# Changing an antibody's contacts with FliW

The target was the flagellar assembly factor FliW from Brevibacillus.

Target sequence: MTEPVDRLKPLKVFFEEGLPGFHEYHFFQLQQPEPGSPYFVLTSLDNPSIELGAIDPFHFFPSYEFTLSEYDKDRMRIGEESSIIIVNIVTLHPDGLVTVNLKAPVVINLENRMAKQIILNEEKYPIRQPLFTVQSKVAQE

Starting antibody Fv, with each chain numbered sequentially: VH: QVQLVQSGAEMKKPGASVKVSCKASGYTSTNLVIHWVRQAPGQGLEWMGWINVNIGYANYAQKFQDWVTMTRDTSINTAYMELRLRSDDTAVYYCARDAEDGGEIYIADWGQGTLVTVSS VL: DIQMTQSPSFLSASVGDRVTITCRASQGILDYLAWYQQKPGKAPKLLIYAADKLERGVPSRFGGSGSGTEFTLTISSLQPEDFATYYCQQHYLGTATFGPGTKVEIK

Co-folded model of the target and the binder:
């Protein structure tokens, strides 16, 4: 590859079955608030009040791994040479702890912009893996 | 049994480059993540960065960002570290495999080390 | 960058002694801390990960504790094979810096 594509421009992605918990919402915009950072935001284009923080799991958990099922590969048209990215959704808790859902990666096929949140069958990864703590002075809900 | 086998010792002059290899075998995970750590004679351990051999992602320690290059060859489960040498870069260079168990990160498997000697 | 410090830099002790080594991080790192043992001419060996979890095959006389910015490695009864240099390492937010080491020698 002779041209750099190491920064992600805002990317519209399609969840054929929606996100778990948000099955009505199919179109999201994925973006990096800071170019090149491991932090992402998914914003629903169907309902802009739905905004989800996400991270590049391989940056924070370098050995993070899972196997896509043949069913999911077929549905998403993922082959050996497909370009995909993985992001995992984060949650801010009332005590200031931010956790990442390592059990449910979001897989995005960059070639066709299809996306799906995969629920891993393995008991290996937690839903609420600690990531960092913030000191919030903004109105907490 | 997990093994990380590094290339042999090197004797180099300042300004030359060295490329150290690290071939992994016997691990059961699908991803292979290799850290590079150096140790100058009589000194402590200095983390240089890591590379995911399968995905090609690399993260460098800030000190090494502009001067070390990490590469890989997925087909032979091998990581490489390349460095343009200065006179003070004499050290043992280790590779080590990053592993995790359910989000708990640890580095348990280490290569034998590669002594790189820089002499004028 | 997260800087790690260790104290003491050097420790002289007798077989059977209880040994305590402290590691400090320049910012909070939750429990993302590991401890390693290194003997001369050998690669480091993992002892403790996640601040307090004992690696498989490591003797139970080794223990780790702490979270946030201050961590401790304890050897409850020092054995002849424990004379080595001990390093802490943070593994927080994608980096993996080491402390400067603590050398444990026989008195």
């Amino acid at each position: 590859m002779t041209e750099p594509v190491d920064r992600l421009k805002p990317l519209k992605v399609f969840f054929e079955e929606g996100l778990p918990g948000f099955h009505e919402y199919h179109f999201f915009q994925l973006q990096q608030p800071e170019p090149g950072s491991p932090y992402f935001v998914l914003t629903s284009l169907d309902n802009p009040s739905i905004e989800l923080g996400a991270i590049d799991p391989f940056h924070f958990f370098p050995s993070y791994e899972f196997t896509l099922s043949e069913y999911d590969k077929d549905r998403m048209r993922i082959g050996e040479e497909s370009s995909i990215i993985i992001v995992n959704i984060v949650t801010l808790h009332p005590d200031g702890l931010v956790t990442v859902n390592l059990k449910a990666p979001v897989v995005i096929n960059l070639e066709n912009r299809m996306a799906k949140q995969i629920i891993l069958n393995e008991e290996k990864y937690p839903i609420r893996q600690p990531l960092f703590t913030v000191q919030s002075k903004v109105a907490q809900e | 049994q997990v093994q990380l086998v590094q290339s042999g010792a090197e004797m180099k002059k300042p300004g030359a480059s060295v490329k150290v290899s690290c071939k992994a075998s016997g691990y059961t995970s699908t991803n292979l993540v290799i850290h590079w750590v150096r140790q100058a004679p009589g000194q402590g351990l200095e983390w240089m960065g890591w590379i995911n051999v399968n995905i090609g992602y690399a993260n460098y320690a800030q000190k090494f960002q502009d001067w070390v290059t990490m590469t890989r060859d997925t087909s032979i489960n091998t990581a490489y570290m390349e460095l343009r040498l200065r006179s003070d870069d004499t050290a043992v260079y280790y590779c080590a495999r990053d592993a995790e168990d359910g989000g708990e990160i640890y580095i348990a498997d280490w290569g034998q080390g590669t002594l790189v000697t820089v002499s004028s | 960058d997260i800087q790690m410090t260790q104290s003491p830099s050097f420790l002289s002790a007798s077989v059977g002694d209880r040994v305590t080594i402290t590691c400090r991080a320049s910012q909070g790192i939750l429990d993302y801390l590991a401890w390693y043992q290194q003997k001369p001419g050998k690669a480091p060996k993992l002892l403790i990960y996640a601040a307090d979890k004992l690696e498989r095959g490591v003797p139970s006389r080794f223990g780790g504790s702490g979270s946030g910015t201050e961590f401790t490695l304890t050897i409850s009864s020092l054995q002849p094979e424990d004379f080595a240099t001990y390093y802490c390492q943070q593994h927080y937010l994608g980096t993996a810096t080491f402390g400067p080491g603590t050398k444990v020698e026989i008195k």

All structures and binding effects described here were predicted by computation, and none was measured.

## Contacts along target Phe60 to Glu65

The first design combined VH D98Y with VL L93I, and its computed binding fell far below that of the starting Fv. VH Asp98, in CDR-H3, had hydrogen-bonded to target Ser63 through both backbone and side chain, while VL Leu93, in CDR-L3, had rested against target Phe60. The new complex could not be modelled reliably. A tyrosine ring may have been too bulky for a small polar site, but either change could have been responsible. The starting Fv remained the working design.

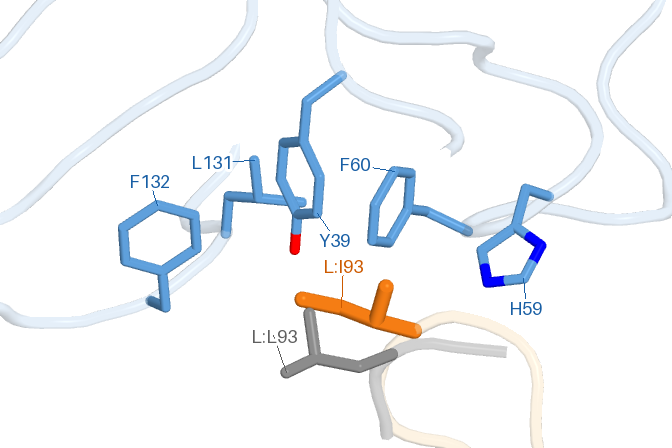
VL L93I overlaid on the earlier pose near target His59, Phe60, Leu131 and Phe132, with the old side chain gray, the new one orange and target residues blue. Here and below, any dashes link polar atoms that lie close in one sampled model; the text goes by what most predictions agree on, which may be fewer bonds.

With VH N31T/I105Q, predicted binding was improved. In CDR-H1, VH Asn31 had bonded to the backbone of target Tyr64; threonine gave that up for a side-chain hydrogen bond to target Glu65, keeping the existing backbone bond to that residue. In CDR-H3, VH Ile105 had lain against target Phe61. Glutamine kept this contact, reached target Pro62 and bonded to the backbone of target Ser63, as a side chain with a nonpolar stem and a polar tip can.

Elsewhere, VH Glu100 met target Lys124 and VL Tyr92 bonded to the backbone of target Leu131, while VH Tyr57 left target Phe58. The gain could not be assigned to either change alone, and both entered the working design.

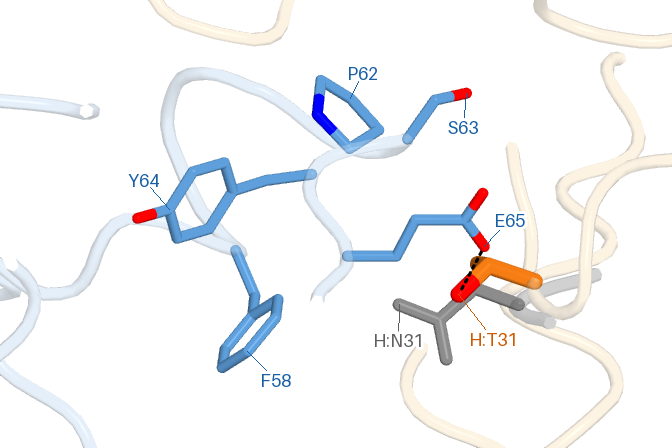
VH N31T beside target Pro62, Ser63, Tyr64 and Glu65.

## The rim near target His59 and Lys124

The design carrying VH N59E and VL Y92P ranked much lower and was discarded. VH Asn59, in CDR-H2, had only grazed target His59, whereas VL Tyr92, in CDR-L3, had bonded to the backbone of target Leu131 and leaned on Phe132. No dependable model of the new complex emerged. Proline removes the aromatic ring and restricts the loop backbone, which offered a plausible cause, although the added negative charge may also have mattered.

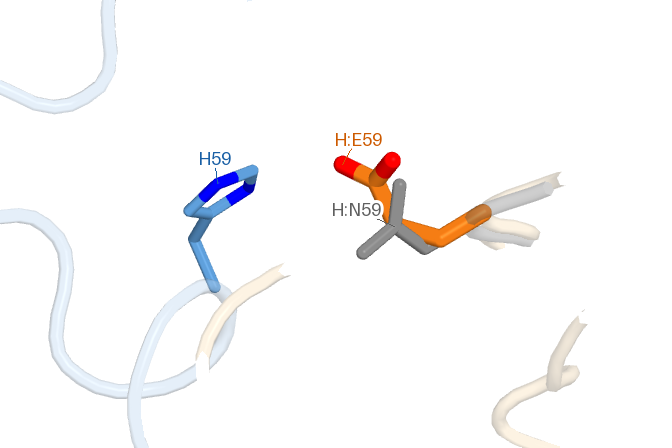
VH N59E overlaid on the earlier pose next to target His59.

Computed binding went down with VH E100D. This CDR-H3 glutamate had stretched past target Ser63 to lie against Lys124 and Tyr125, forming a salt bridge with the lysine and a hydrogen bond with the tyrosine. Aspartate, one carbon shorter, kept the Ser63 contact and the hydrogen bond but lost the salt bridge and the close fit against both residues. It also escaped the nearby like charge of target Glu65, apparently too little compensation. Reach seemed to matter as well as charge, and glutamate was retained.

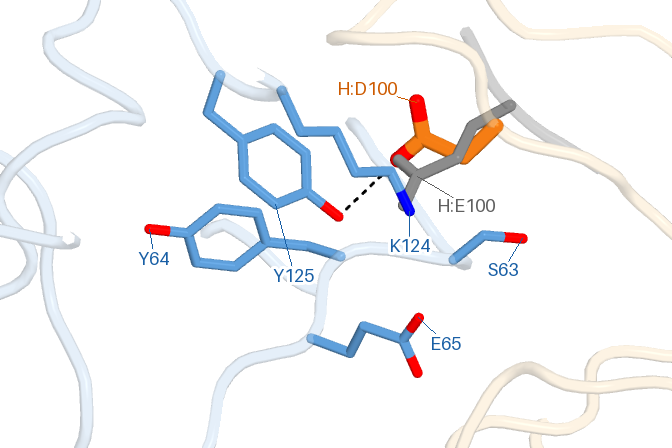
VH E100D among target Ser63, Glu65, Lys124 and Tyr125.

VH Y57R gave a design expected to be a stronger binder. In the working design, this CDR-H2 tyrosine had touched target Pro4 and hydrogen-bonded to target His59. Arginine instead lay along His59 and formed a salt bridge with target Asp56, and a backbone-to-backbone hydrogen bond appeared between VL Gly94 and target Phe60. The long, positive side chain probably helped by pairing with an acid that tyrosine had left unused. This became the working design.

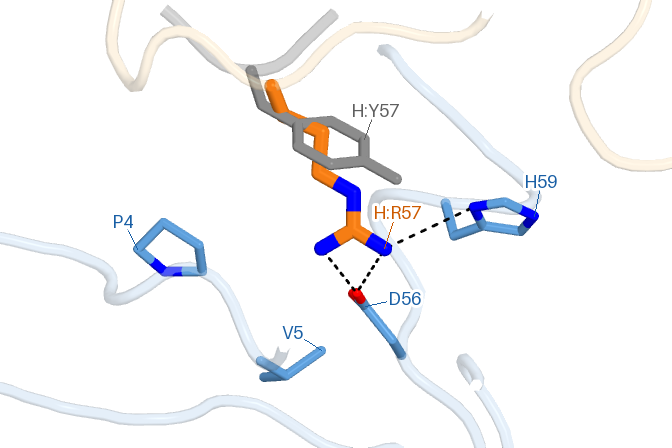
VH Y57R with target Pro4, Val5, Asp56 and His59.

## CDR-H1 and CDR-H3 around target Pro62

For VH V33I/G103S, predicted binding was sharply reduced. VH Val33, in CDR-H1, had sat against target Pro62, and VH Gly103, in CDR-H3, had skimmed target Phe61, Leu102, Tyr125 and Gln129. The resulting complex was too uncertain for its contacts to be read. Both changes added bulk, so crowding was possible at either site, and serine may also have disfavored a loop shape open to glycine. Neither was kept.

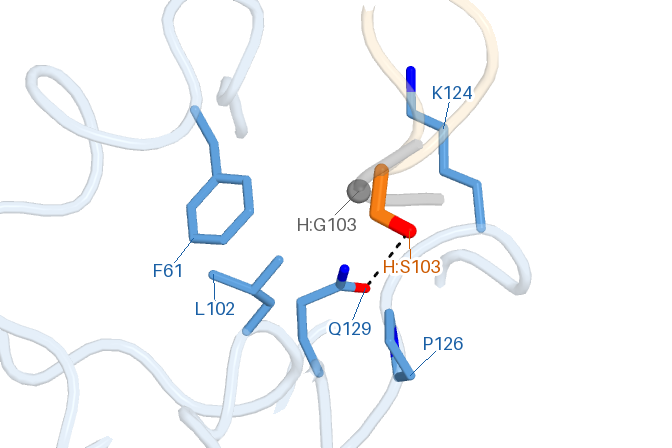
VH G103S near target Phe61, Leu102, Lys124, Pro126 and Gln129.

VH E100Y/Q105K ranked far below the working design. VH Tyr100 settled among target Phe61, Leu102, Tyr125 and Gln129 and hydrogen-bonded to Gln129, but glutamate's salt bridge to Lys124 and hydrogen bond to Tyr125 were gone. VH Lys105 touched Phe61, as glutamine had, and added a bond to the backbone of target Phe60. The antibody shifted on the target, and the VH Thr31 side chain lost its bond to target Glu65.

The new contacts evidently did not make up for the displaced ones. Loss of the Lys124 pairing echoed the aspartate result, though lysine may have shared the blame, and both changes were dropped.

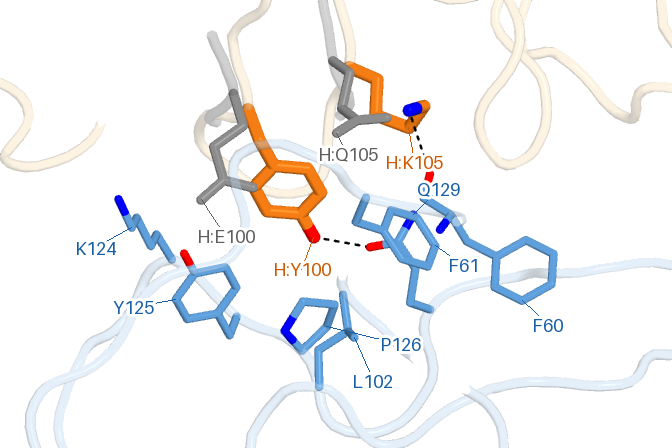
VH E100Y/Q105K with target Phe60, Phe61, Leu102, Lys124, Tyr125 and Gln129.

Predicted binding was essentially unchanged by VH T31G. Glycine lost threonine's side-chain hydrogen bond to target Glu65 but preserved the backbone bond. VH Thr30 also lost its backbone bond to Glu65, while VL His91 gained contact with target Pro62. The threonine hydroxyl at VH position 31 therefore seemed dispensable, perhaps because water can satisfy such a group about as well. With no gain, the working design kept Thr31.

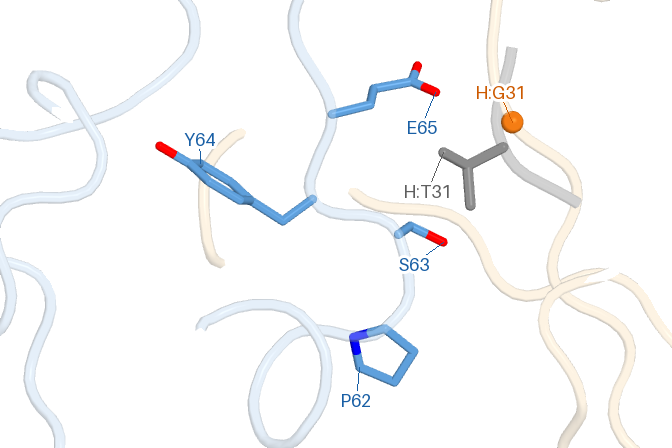
VH T31G alongside target Pro62, Ser63, Tyr64 and Glu65.

## CDR-L3 and CDR-H1

Pairing VH T31S with VL Y92S sent computed binding steeply down, and the pair was set aside. VH Thr31 had bonded to target Glu65, and VL Tyr92 had rested on target Leu131 while bonding to its backbone. The prediction settled on no trustworthy arrangement. Since even glycine had been tolerated at VH position 31, suspicion fell mainly on the lost tyrosine.

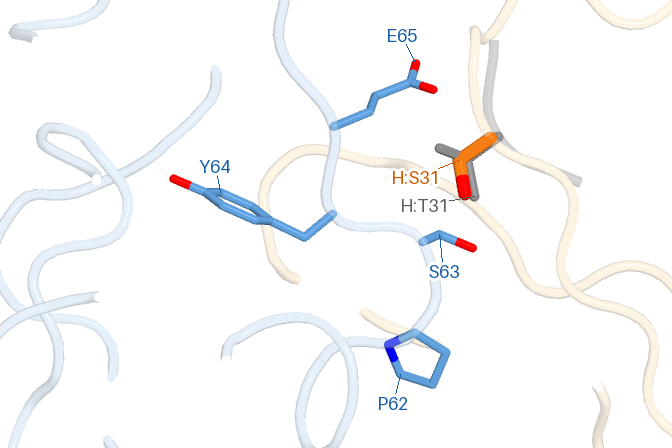
VH T31S overlaid on the earlier pose near target Pro62, Ser63, Tyr64 and Glu65.

VL Y92S on its own was also expected to be a much weaker binder, so tyrosine stayed. Again no reliable complex was obtained, showing that this change was sufficient for a large predicted loss. Serine has a hydroxyl but lacks the ring that had covered target Leu131 and could carry a hydroxyl out to its backbone. Together with the proline design, this suggested that the site needed a large aromatic side chain.

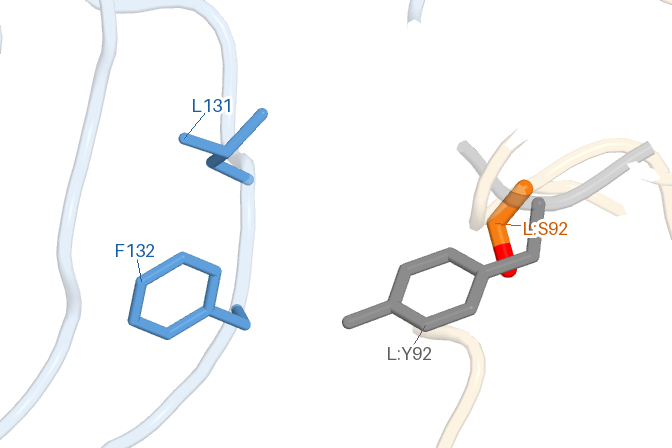
VL Y92S overlaid on the earlier pose beside target Leu131 and Phe132.

The single change VH V33L ranked far lower and was not adopted. Valine's contact with target Pro62 had no counterpart to inspect, because the antibody could not be placed with any certainty. Leucine is also hydrophobic, but it is longer and branches farther from the backbone. Along with the isoleucine design, this pointed to a tight space against the proline ring.

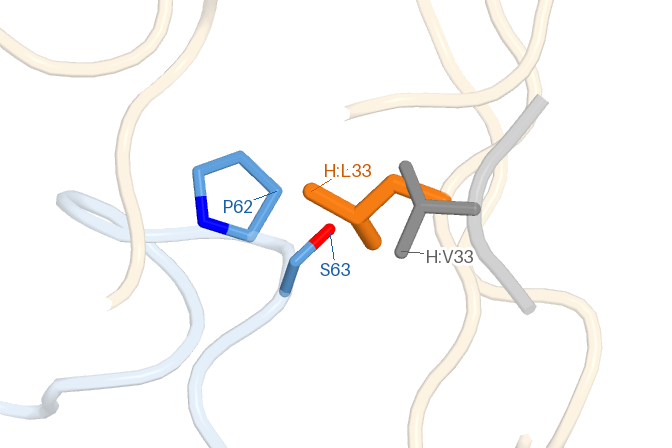
VH V33L overlaid on the earlier pose next to target Pro62 and Ser63.

Predicted binding was greatly reduced when VH T30D accompanied VL L93I. In CDR-H1, VH Asp30 kept threonine's backbone bond to target Glu65 but replaced its side-chain hydrogen bond with a closely placed like charge. VL Leu93 had spanned target Phe60 and Leu131, whereas isoleucine reached only Phe60, and VL Tyr92 no longer rested on Leu131 either. Charge repulsion and a poorer hydrophobic fit were both plausible causes, and the working design stayed as it was.

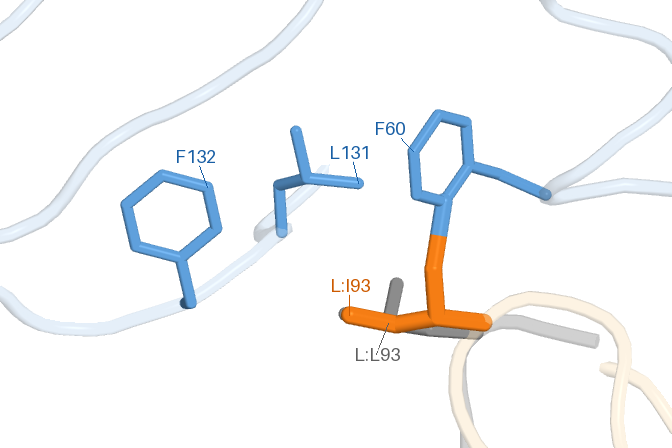
VL L93I with target Phe60, Leu131 and Phe132.

The VL L93I/G94I design likewise showed a large drop in computed binding and was rejected. These CDR-L3 changes replaced the leucine between target Phe60 and Leu131 and the glycine whose backbone had bonded to that of Phe60. No credible binding arrangement was found. Adjacent side chains branching close to the backbone may have distorted the loop. Every design containing VL L93I had fared badly, but that change was never tested alone.

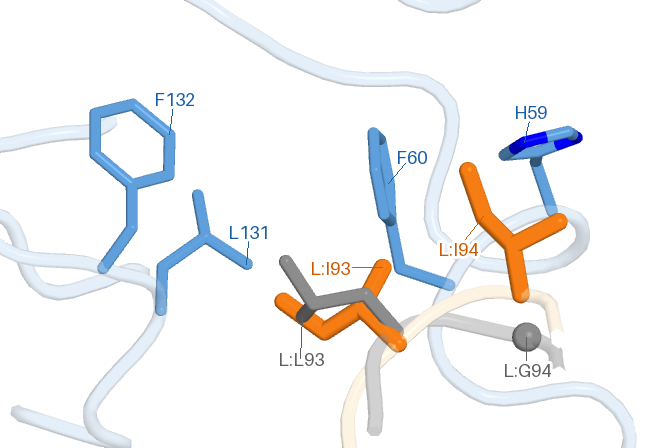
VL L93I/G94I overlaid on the earlier pose near target His59, Phe60, Leu131 and Phe132.

With VH S29N/D98N, computed binding went up. VH Asn29, in CDR-H1, only brushed target Glu65, like the serine before it, and VH Asn98 preserved aspartate's backbone and side-chain bonds to target Ser63. Elsewhere, VH Trp50 gained contact with target His59, and VH Ile55 and Arg57 with target Phe58. VH Thr30 lost its bonds to Glu65, and VL Tyr92 no longer lay against target Leu131.

The contacts at the changed positions did not explain the gain. Removing a negative charge while keeping a compact polar group may have helped, but the changes were not tested separately. Both were carried forward.

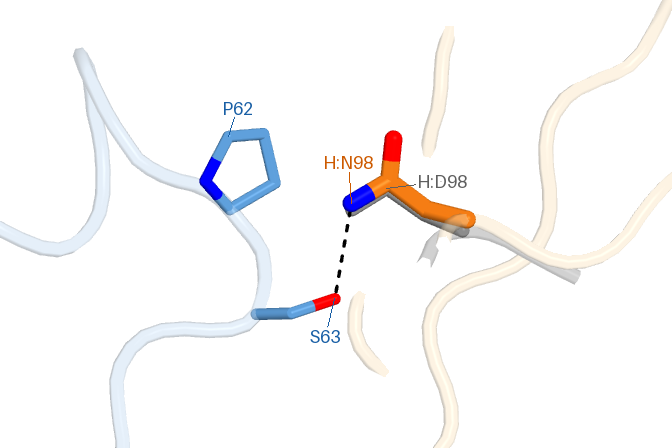
VH D98N beside target Pro62 and Ser63.

## The resulting interface

The best design carried VH S29N/N31T/Y57R/D98N/I105Q with an unchanged VL. It ranked far above the starting Fv, and its interface was predicted with confidence.

Final sequence: VH: QVQLVQSGAEMKKPGASVKVSCKASGYTNTTLVIHWVRQAPGQGLEWMGWINVNIGRANYAQKFQDWVTMTRDTSINTAYMELRLRSDDTAVYYCARNAEDGGEQYIADWGQGTLVTVSS VL: DIQMTQSPSFLSASVGDRVTITCRASQGILDYLAWYQQKPGKAPKLLIYAADKLERGVPSRFGGSGSGTEFTLTISSLQPEDFATYYCQQHYLGTATFGPGTKVEIK

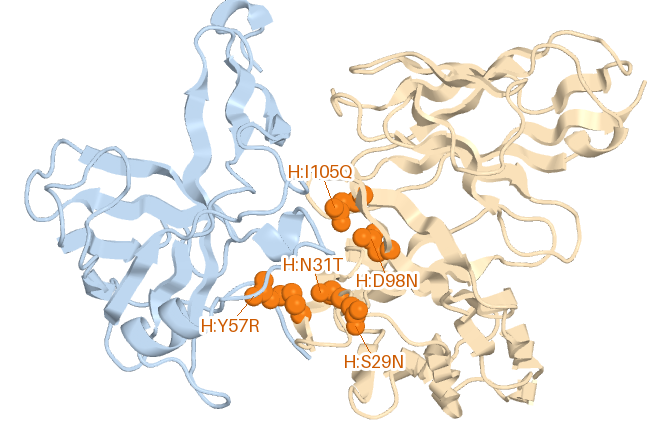
The whole final complex, with the target pale blue, the antibody pale orange and side chains that differ from the start as orange spheres.

The predictions favor a close fit along target Phe58 to Glu65. VH Trp50 and Ile55 supply nonpolar surface near Phe58 and His59, and compact VH Val33 meets Pro62. Target Ser63 suits neutral polar partners, here VH Asn98 and Gln105, while Glu65 takes a backbone bond from VH position 31, where threonine and glycine did about equally well. At the edges, the predictions favor long, oppositely charged side chains: VH Arg57 for target Asp56 and VH Glu100 for target Lys124.

Along target Gln129 to Phe132, the modelled interface relies on VL Leu30 and hydrogen-bonding Tyr32, aromatic VL Tyr92, and VL Leu93 bridging to target Phe60. The clearest changes to avoid are enlarging VH Val33, shortening VH Glu100 and removing the ring of VL Tyr92. With less certainty, since they were tried only in pairs, the predictions also disfavor an acid at VH position 30 or 59, a bulky residue at VH position 98, isoleucine at VL position 93, and side chains in place of VH Gly103 or VL Gly94.